The target is acylphosphatase: MLSRVHIFISGRVQGVFFRSFTRKTAIQLGICGWVRNLRDGRVEVLAEGEKEVLEKFIKKLQIGPEYSKVDDLDITWEDYLGVFKQFIIRY

The starting nanobody, numbered sequentially along its chain, is: QLQLVESGGGLVQAGGSLRLSCTASGSTYAMGWFRQGPGKEREFVASIRWSDGSTYYVDSVKGRFTISRDNAKNTLYLQMNSLKSEDTAVYYCAAALTPYDTGKLHWGKGTRVTVSS

Modelled complex:
């Protein structure tokens, strides 16, 4: 089942290579979308793919890269439309 | 406001064909079709991205359904062949306006397709 997930990540998640970790993980899983830092200290992710693969992606984001500390993930499932052709870092 | 108007639904016998149309009142980045069968959640059927023409289909319709667009008419099509009773649903046109927008999709009102055995 194709799906889309919108995620806000809280904790020590900026300045710890979280965006690079997210992009590498998404590429390895074949997921398209984007990741960015927010001014409030959170990381925002929007991703499309098979739901089971997106669930695996979410599990990896809950762990995060070395030296990160993930306090919370705010997850919203949305409708897939095939919008993205790669996974990028937005600024 | 973007408006999406579907047409082409109706009653058809199993094995038959229908073509759905959806006309958009303005520019879109991507458009697609969803359907909601009796007692089921709305599910993705097919989509097309304008920038490169890429198409995507749910596995259950691959080889039977074809999505296409006429840019001059701002109209999306869904050619449905080899229809089965499980294809019975209200079919909705949906659109995304930008690739980066975190907003919800824009939806039409739907067109009913009934496949009789």
């Amino acid at each position: 089942m194709l799906s889309r997930v919108h995620i806000f990540i809280s904790g020590r998640v900026q300045g710890v290579f979280f965006r690079s970790f997210t992009r590498k993980t998404a590429i390895q899983l074949g997921i398209c979308g984007w990741v960015r830092n927010l001014r409030d200290g959170r990381v925002e992710v929007l991703a499309e793919g098979e739901k089971e693969v997106l669930e695996k992606f979410i599990k990896k984001l809950q762990i995060g890269p070395e030296y990160s500390k993930v306090d919370d993930l705010d997850i919203t499932w949305e409708d897939y439309l095939g919008v993205f052709k790669q996974f990028i870092i937005r600024y | 406001q973007l408006q999406l108007v579907e047409s082409g639904g109706g009653l058809v016998q199993a094995g038959g064909s229908l073509r759905l149309s959806c006309t958009a009142s303005g520019s879109t980045y991507a458009m697609g079709w969803f359907r909601q069968g009796p007692g089921k959640e709305r599910e993705f059927v097919a989509s097309i991205r304008w920038s490169d023409g890429s198409t995507y289909y749910v596995d259950s319709v691959k080889g039977r359904f074809t999505i296409s667009r006429d840019n001059a008419k701002n109209t999306l099509y869904l050619q449905m062949n080899s229809l089965k009773s499980e294809d019975t649903a209200v079919y909705y046109c949906a659109a995304a306006l930008t690739p980066y927008d975190t907003g919800k999709l824009h939806w039409g009102k739907g067109t009913r397709v009934t496949v009789s055995s």

All structures and binding outcomes here are computed predictions, and none has been checked by experiment.

What does Asp101Gln/Leu105His do in the nanobody's CDR3 loop? Computed binding goes up sharply, and this variant becomes the incumbent, the design that later mutations build on. Leu105 rested against target Leu81. His105 keeps that contact, packs against target Asp79 and hydrogen-bonds to its backbone, which a leucine side chain cannot do. Position 101 loses its backbone hydrogen bond to target Arg4, while the binder's Gly103 and Pro99 backbones gain bonds to target Arg4 and Trp34, respectively. Histidine looks useful, but this pair cannot separate the credit.

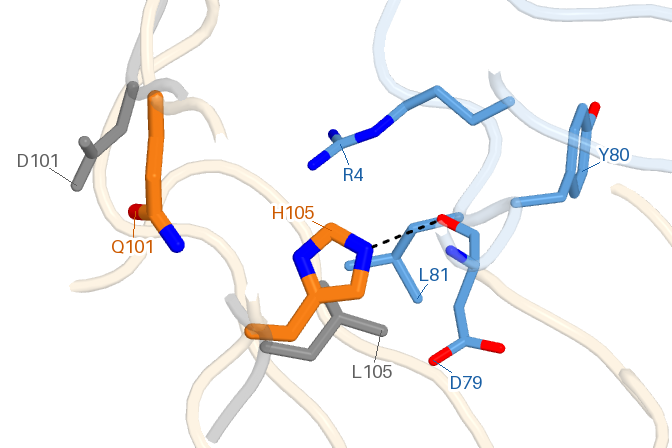
Asp101Gln/Leu105His, with old side chains in gray, new ones in orange, and target Arg4, Asp79, Tyr80 and Leu81 in blue. Here and below, any dashes link polar atoms that lie close in one sampled model; some don't hold up in repeat predictions, and the text doesn't count them.

How does Tyr100Asp/His105Leu compare? It is expected to reduce affinity greatly, so the incumbent stays. The mutations remove the ring lying against target Arg90 and the side chain bonded to the backbone of target Asp79. No reliable bound arrangement emerges, and either loss could be responsible.

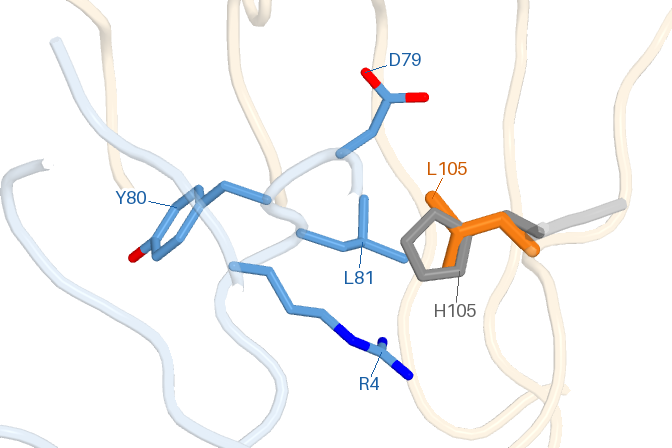
His105Leu beside target Arg4, Asp79, Tyr80 and Leu81.

What about Gly32Ser/Thr102Gln? Computed binding drops steeply, and the pair is set aside. Binder Gly32, just after CDR1, only grazes target Leu81, while Thr102 sits against His6 and Trp34 on the target's strands. Both replacements are larger and might crowd the interface, but the modelled complex is too uncertain to tell.

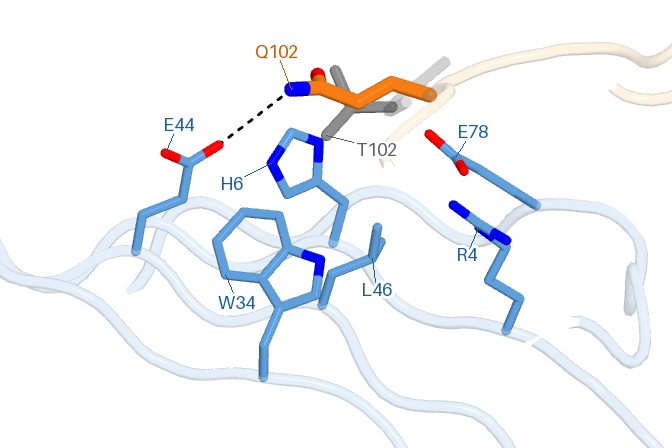
Thr102Gln among target residues including His6, Trp34 and Leu46.

Does Ala30Val/Tyr100Asp help? No, a large loss of affinity is predicted. Valine adds a branched side chain in CDR1, where alanine met target Leu81, and aspartate again replaces the ring against target Arg90. The nanobody cannot be placed with confidence, so offering that arginine an opposite charge is not enough in this pair.

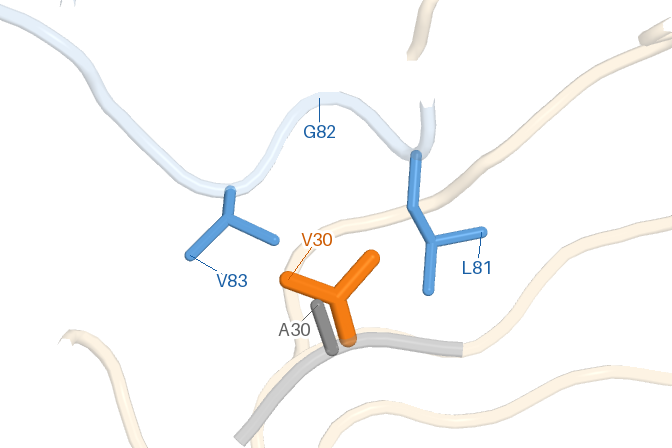
Ala30Val near target Leu81, Gly82 and Val83.

What happens with Thr102Pro alone? It is expected to enhance affinity and is carried forward. Proline keeps the contact with target His6 and trades target Trp34 for Leu46. Binder Pro99 loses its backbone bond to that tryptophan, while binder Tyr29 gains a bond to the backbone of target Val83. A compact, nonpolar ring plausibly suits this patch of sheet and may also steady CDR3.

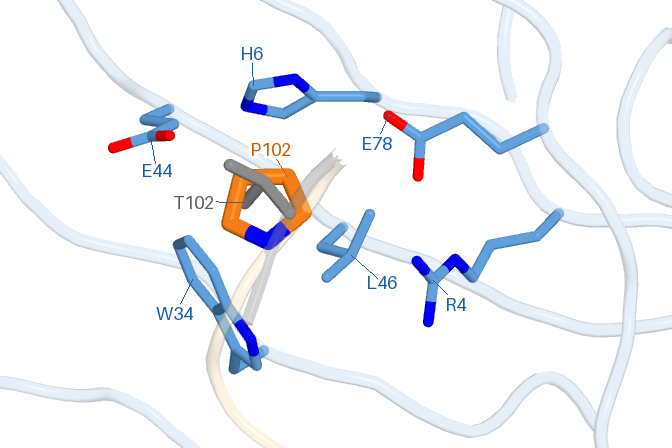
Thr102Pro with target His6, Trp34, Leu46 and their neighbors.

How does His105Ile fare? Computed binding goes far down, and histidine stays. Isoleucine still lies against target Asp79 and Leu81, but cannot hydrogen-bond to the Asp79 backbone. The backbone bond to target Arg4 also moves from binder Gly103 to Gln101. Nonpolar contact alone appears insufficient at position 105.

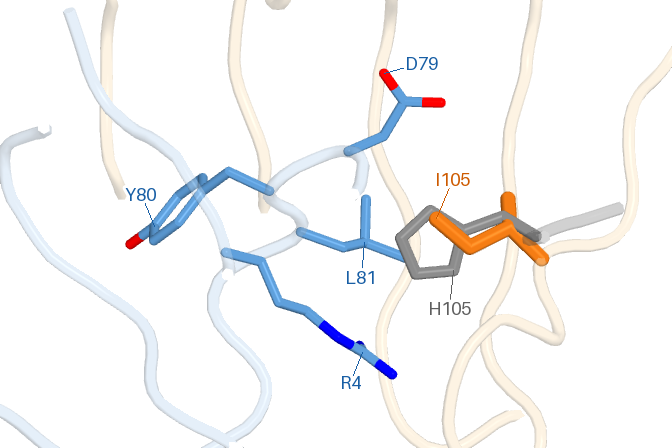
His105Ile with target Arg4, Asp79, Tyr80 and Leu81.

What follows from Tyr100Asn/His105Asn? Predicted affinity falls heavily, leaving the incumbent in place. Asn100 still touches target Arg90 and adds a backbone hydrogen bond to it. Asn105 keeps the bond to target Asp79 and reaches target Arg4, but no longer packs against Asp79 or Leu81. Binder Gly103 loses its bond to target Arg4, and Pro99 regains its bond to target Trp34. The added bonds apparently cannot replace the rings, though the effects of the two mutations remain entangled.

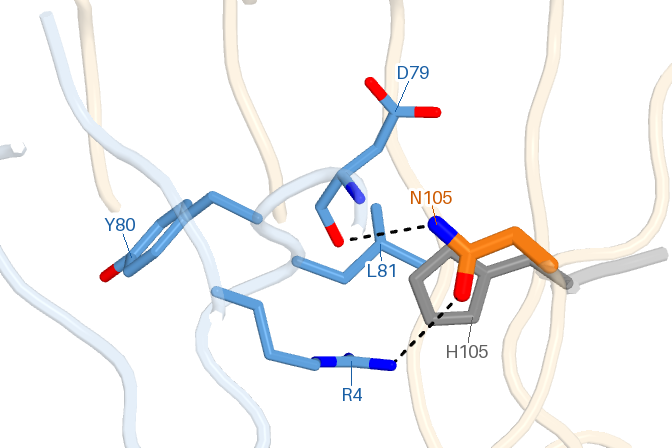
His105Asn near target Arg4, Asp79, Tyr80 and Leu81.

Is Pro102Tyr an improvement? No, it is expected to reduce affinity severely. Tyrosine meets target His6 and Leu46, as proline does, but contacts slip elsewhere. Binder Tyr29 loses its hydrogen bond to target Val83, binder Arg49 stops packing against that valine, and binder His105 stops packing against target Asp79. The bulkier ring may shift how the whole nanobody sits.

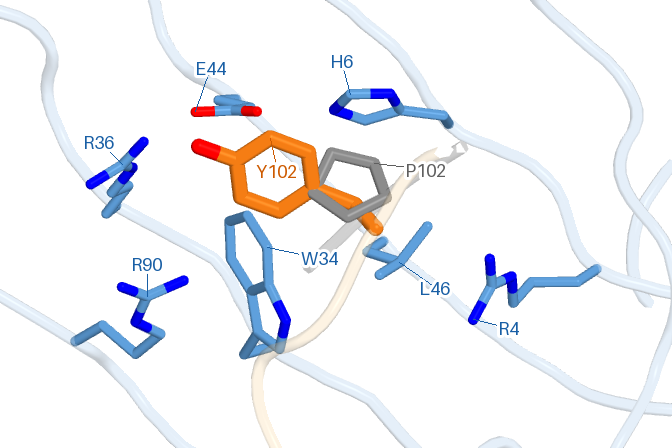
Pro102Tyr amid target residues including His6, Trp34, Arg36 and Leu46.

And what of Pro102Lys? Computed binding again goes down sharply, so proline remains. Lysine keeps the contact with target His6 and forms a salt bridge with target Glu44, but it leaves target Leu46 and brings its positive charge near target Arg36. Binder Tyr29 also loses its bond to target Val83. Repulsion, lost nonpolar contact and a looser loop could together outweigh the salt bridge.

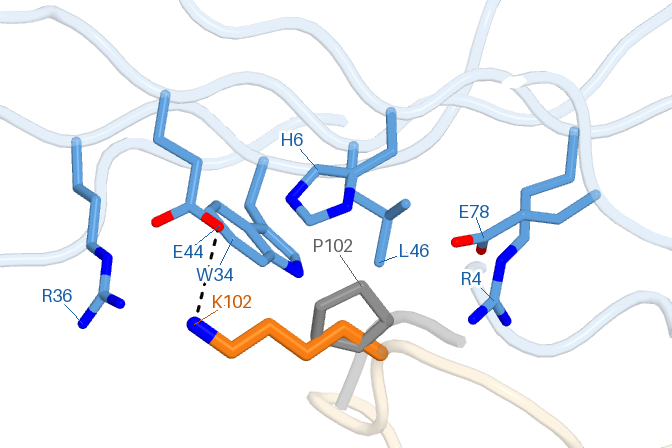
Pro102Lys with target His6, Arg36, Glu44, Leu46 and nearby residues.

What does Ala95Met do at the base of CDR3? It lowers predicted affinity and is not kept. Despite its length, methionine only brushes target Leu81, just as alanine does. Binder Tyr29 loses its hold on target Val83, which binder Ala30 now touches, and binder Arg49 gains a bond to the backbone of target Phe84. The extra volume seems to rearrange its surroundings without adding useful contact of its own.

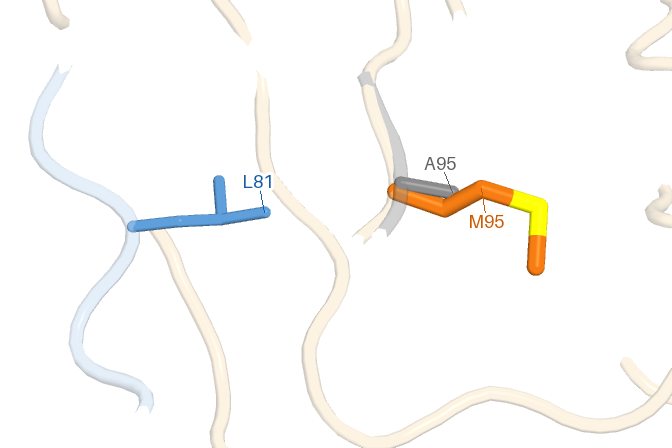
Ala95Met beside target Leu81.

How does Tyr100Trp/Gln101Trp perform? A large fall in computed binding rules it out. Trp100 keeps the contact with target Arg90, adds a backbone bond to it and extends to target Ile88. Trp101, like the glutamine before it, only skims the target's sheet, and binder Trp107 loses contact with target Asp79. The contacts do not readily explain so large a drop, though the combined bulk may be hard to accommodate.

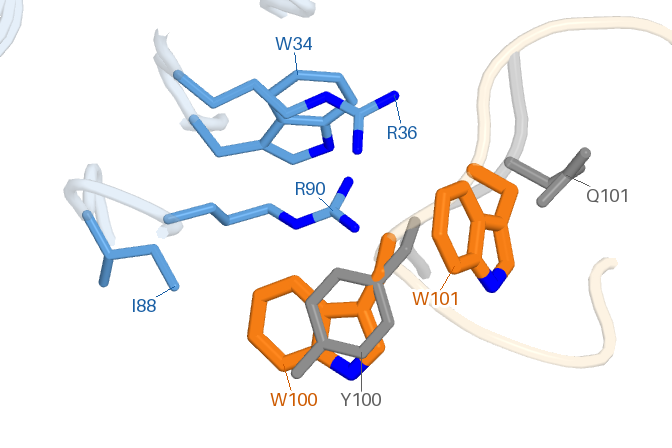
Tyr100Trp/Gln101Trp with target Trp34, Arg36, Ile88 and Arg90.

Where does Tyr29Asn/Pro99Arg lead? It is expected to reduce affinity, and the incumbent holds. In CDR1, Tyr29 packed against target Val83 and bonded to its backbone, whereas the shorter asparagine hardly reaches it. Arg99, like proline, makes only glancing contact with target Trp34, Val83 and Phe84. Binder Arg49 gains a bond to the Phe84 backbone, but losing the tyrosine contact or proline's stiffness may cost more.

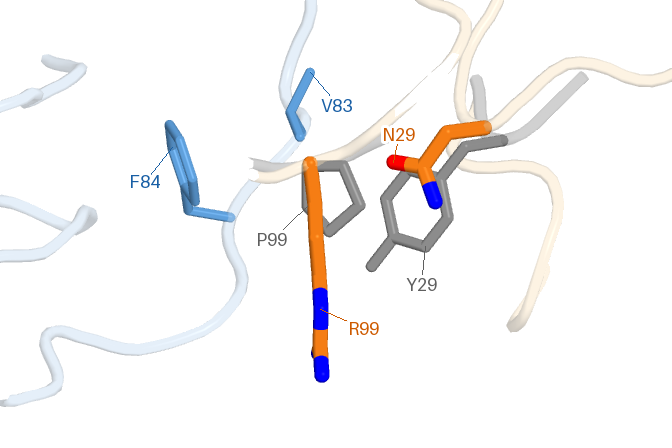
Tyr29Asn/Pro99Arg near target Val83 and Phe84.

What comes of Pro99Ser/Tyr100Asp? Computed binding goes down, and neither mutation is retained. Ser99 settles against target Phe84, and Asp100 keeps the contact with target Arg90 while adding a backbone bond. Binder Arg49 also bonds to the backbone of target Phe84. These gains leave the decline unexplained. Every variant that replaces Tyr100 has lost ground, although always alongside another mutation.

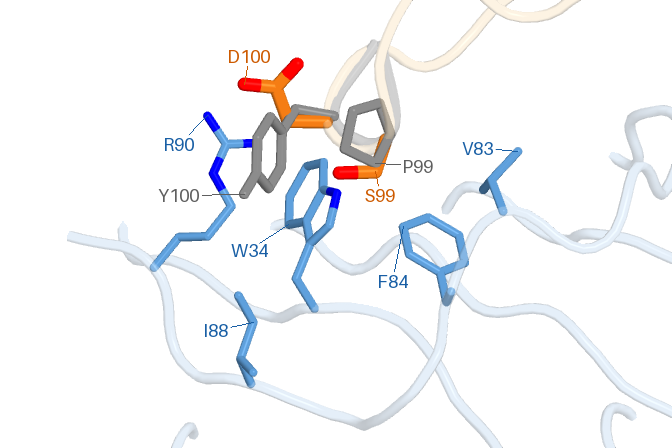
Pro99Ser/Tyr100Asp with target Trp34, Val83, Phe84, Ile88 and Arg90.

What does Tyr56Thr do just beyond CDR2? Computed binding goes up, making this the new incumbent. Tyrosine lay against Tyr80 and Gly82 in the target's loop. Threonine gives up the glycine contact, but both packs against Tyr80 and hydrogen-bonds to it. Binder Arg49 gains a bond to the backbone of target Phe84, while binder Tyr29 loses its bond to target Val83. The shorter side chain probably puts its hydroxyl where the target can use it.

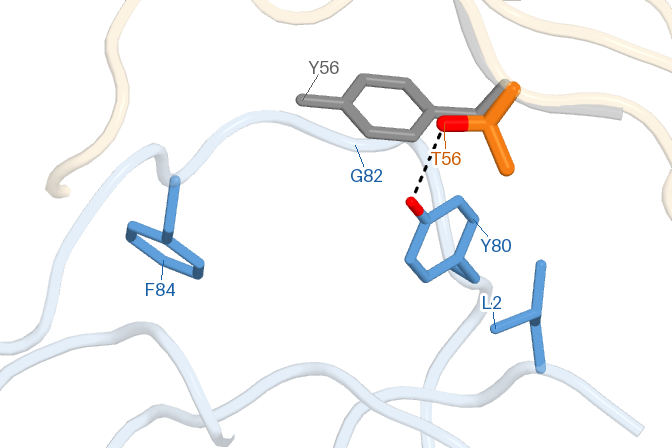
Tyr56Thr beside target Leu2, Tyr80, Gly82 and Phe84.

How does Arg49Gln affect the design? This CDR2 mutation is expected to reduce affinity and is dropped. Arginine bonded to the backbones of target Gly82 and Phe84 and lay along Val83 and Lys85. Glutamine retains only the Gly82 bond and the Lys85 contact. Binder Asp52 gains a salt bridge to that lysine, but binder Thr56 loses its bond to target Tyr80. Arginine's reach and multiple donors seem better matched to this loop.

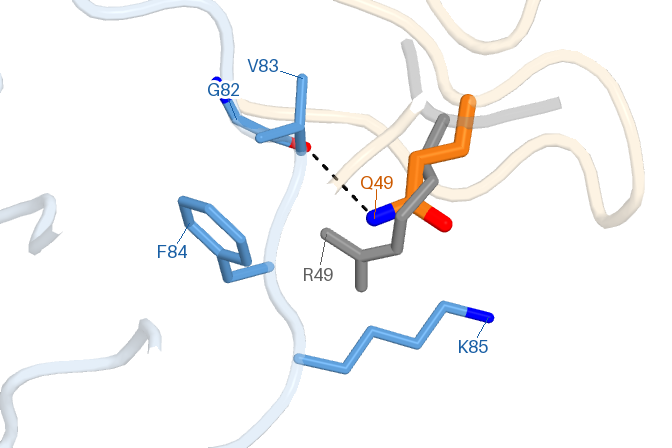
Arg49Gln along target Gly82, Val83, Phe84 and Lys85.

What is the effect of His105Met? Predicted affinity declines steeply, so the incumbent is unchanged. Methionine preserves the packing against target Asp79 and Leu81 but loses the backbone hydrogen bond, as isoleucine did. Farther away, binder Arg49 exchanges its bonds to target Gly82 and Phe84 for a bond to Val83, among other shifts. Histidine's bond may help keep the nanobody aligned with the loop.

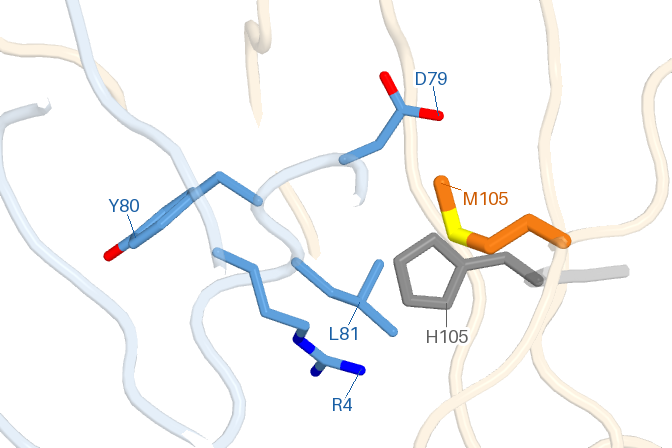
His105Met next to target Arg4, Asp79, Tyr80 and Leu81.

How about His105Arg? It is expected to reduce affinity greatly, and histidine is kept. Arginine preserves the bond to the backbone of target Asp79 and the contact with target Leu81. However, it stops packing against Asp79 and places a positive charge near target Arg4, while binder Arg49 loses its bond to target Phe84. Shape and charge therefore seem to matter here as well as hydrogen bonding.

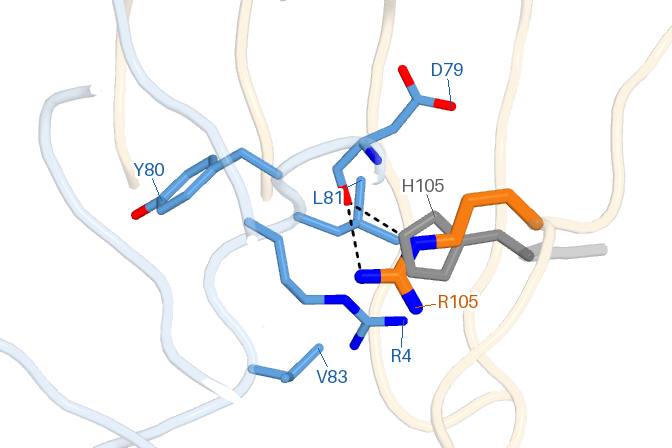
His105Arg with target Arg4, Asp79, Tyr80, Leu81 and Val83.

What does Ala95Val bring? Computed binding goes down, and alanine stays. Valine remains at the fringe of target Leu81, while target Phe84 loses both its backbone bond from binder Arg49 and its packing with binder Pro99. As with methionine, a larger side chain here appears to disturb contacts elsewhere.

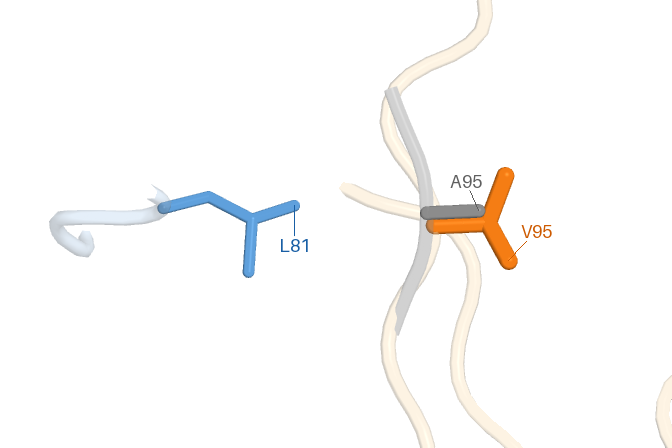
Ala95Val near target Leu81.

The best design overall carries Tyr56Thr/Asp101Gln/Thr102Pro/Leu105His. Its interface is modelled with confidence, and its computed binding is far above that of the start.

Its sequence is: QLQLVESGGGLVQAGGSLRLSCTASGSTYAMGWFRQGPGKEREFVASIRWSDGSTTYVDSVKGRFTISRDNAKNTLYLQMNSLKSEDTAVYYCAAALTPYQPGKHHWGKGTRVTVSS

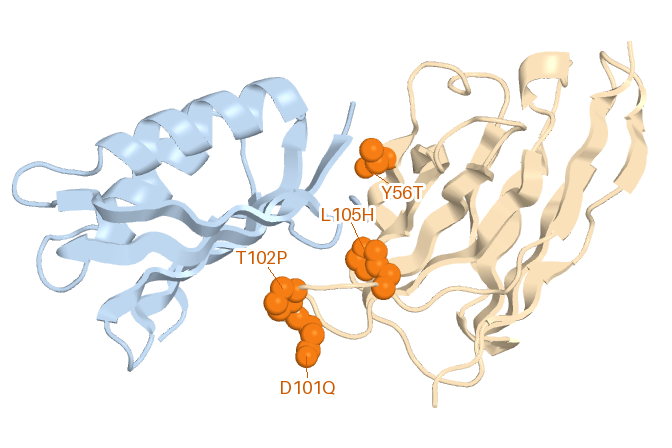
The whole final complex, with the target in pale blue, the binder in pale orange and the side chains changed from the start as orange spheres.

The predictions favor a binder that follows the target's loop from Asp79 to Lys85, combining close packing with hydrogen bonds to its backbone. The clearest preference is for histidine at binder position 105, which does both. Nonpolar replacements lose the bond, and arginine brings a like charge near target Arg4. A long hydrogen-bond donor, arginine, is favored at 49, and a short hydroxyl-bearing side chain, threonine, at 56. Binder Ser47 bonds to the backbone of target Leu81, and the binder's aromatic Tyr29, Phe34, Phe44 and Trp107 line the same loop.

On the target's strands, the predictions favor a compact proline at binder position 102 against target His6 and Leu46, with the backbone of binder Gly103 bonding to target Arg4 and Glu78. Binder Tyr100 against target Arg90 and binder Pro99 against target Phe84 look worth keeping, although neither is tested alone, and the contribution of Gln101 is likewise unresolved. The changes to avoid are bulky or positively charged side chains at 102, enlarging Ala95, and giving up a snug fit merely to add a hydrogen bond or salt bridge.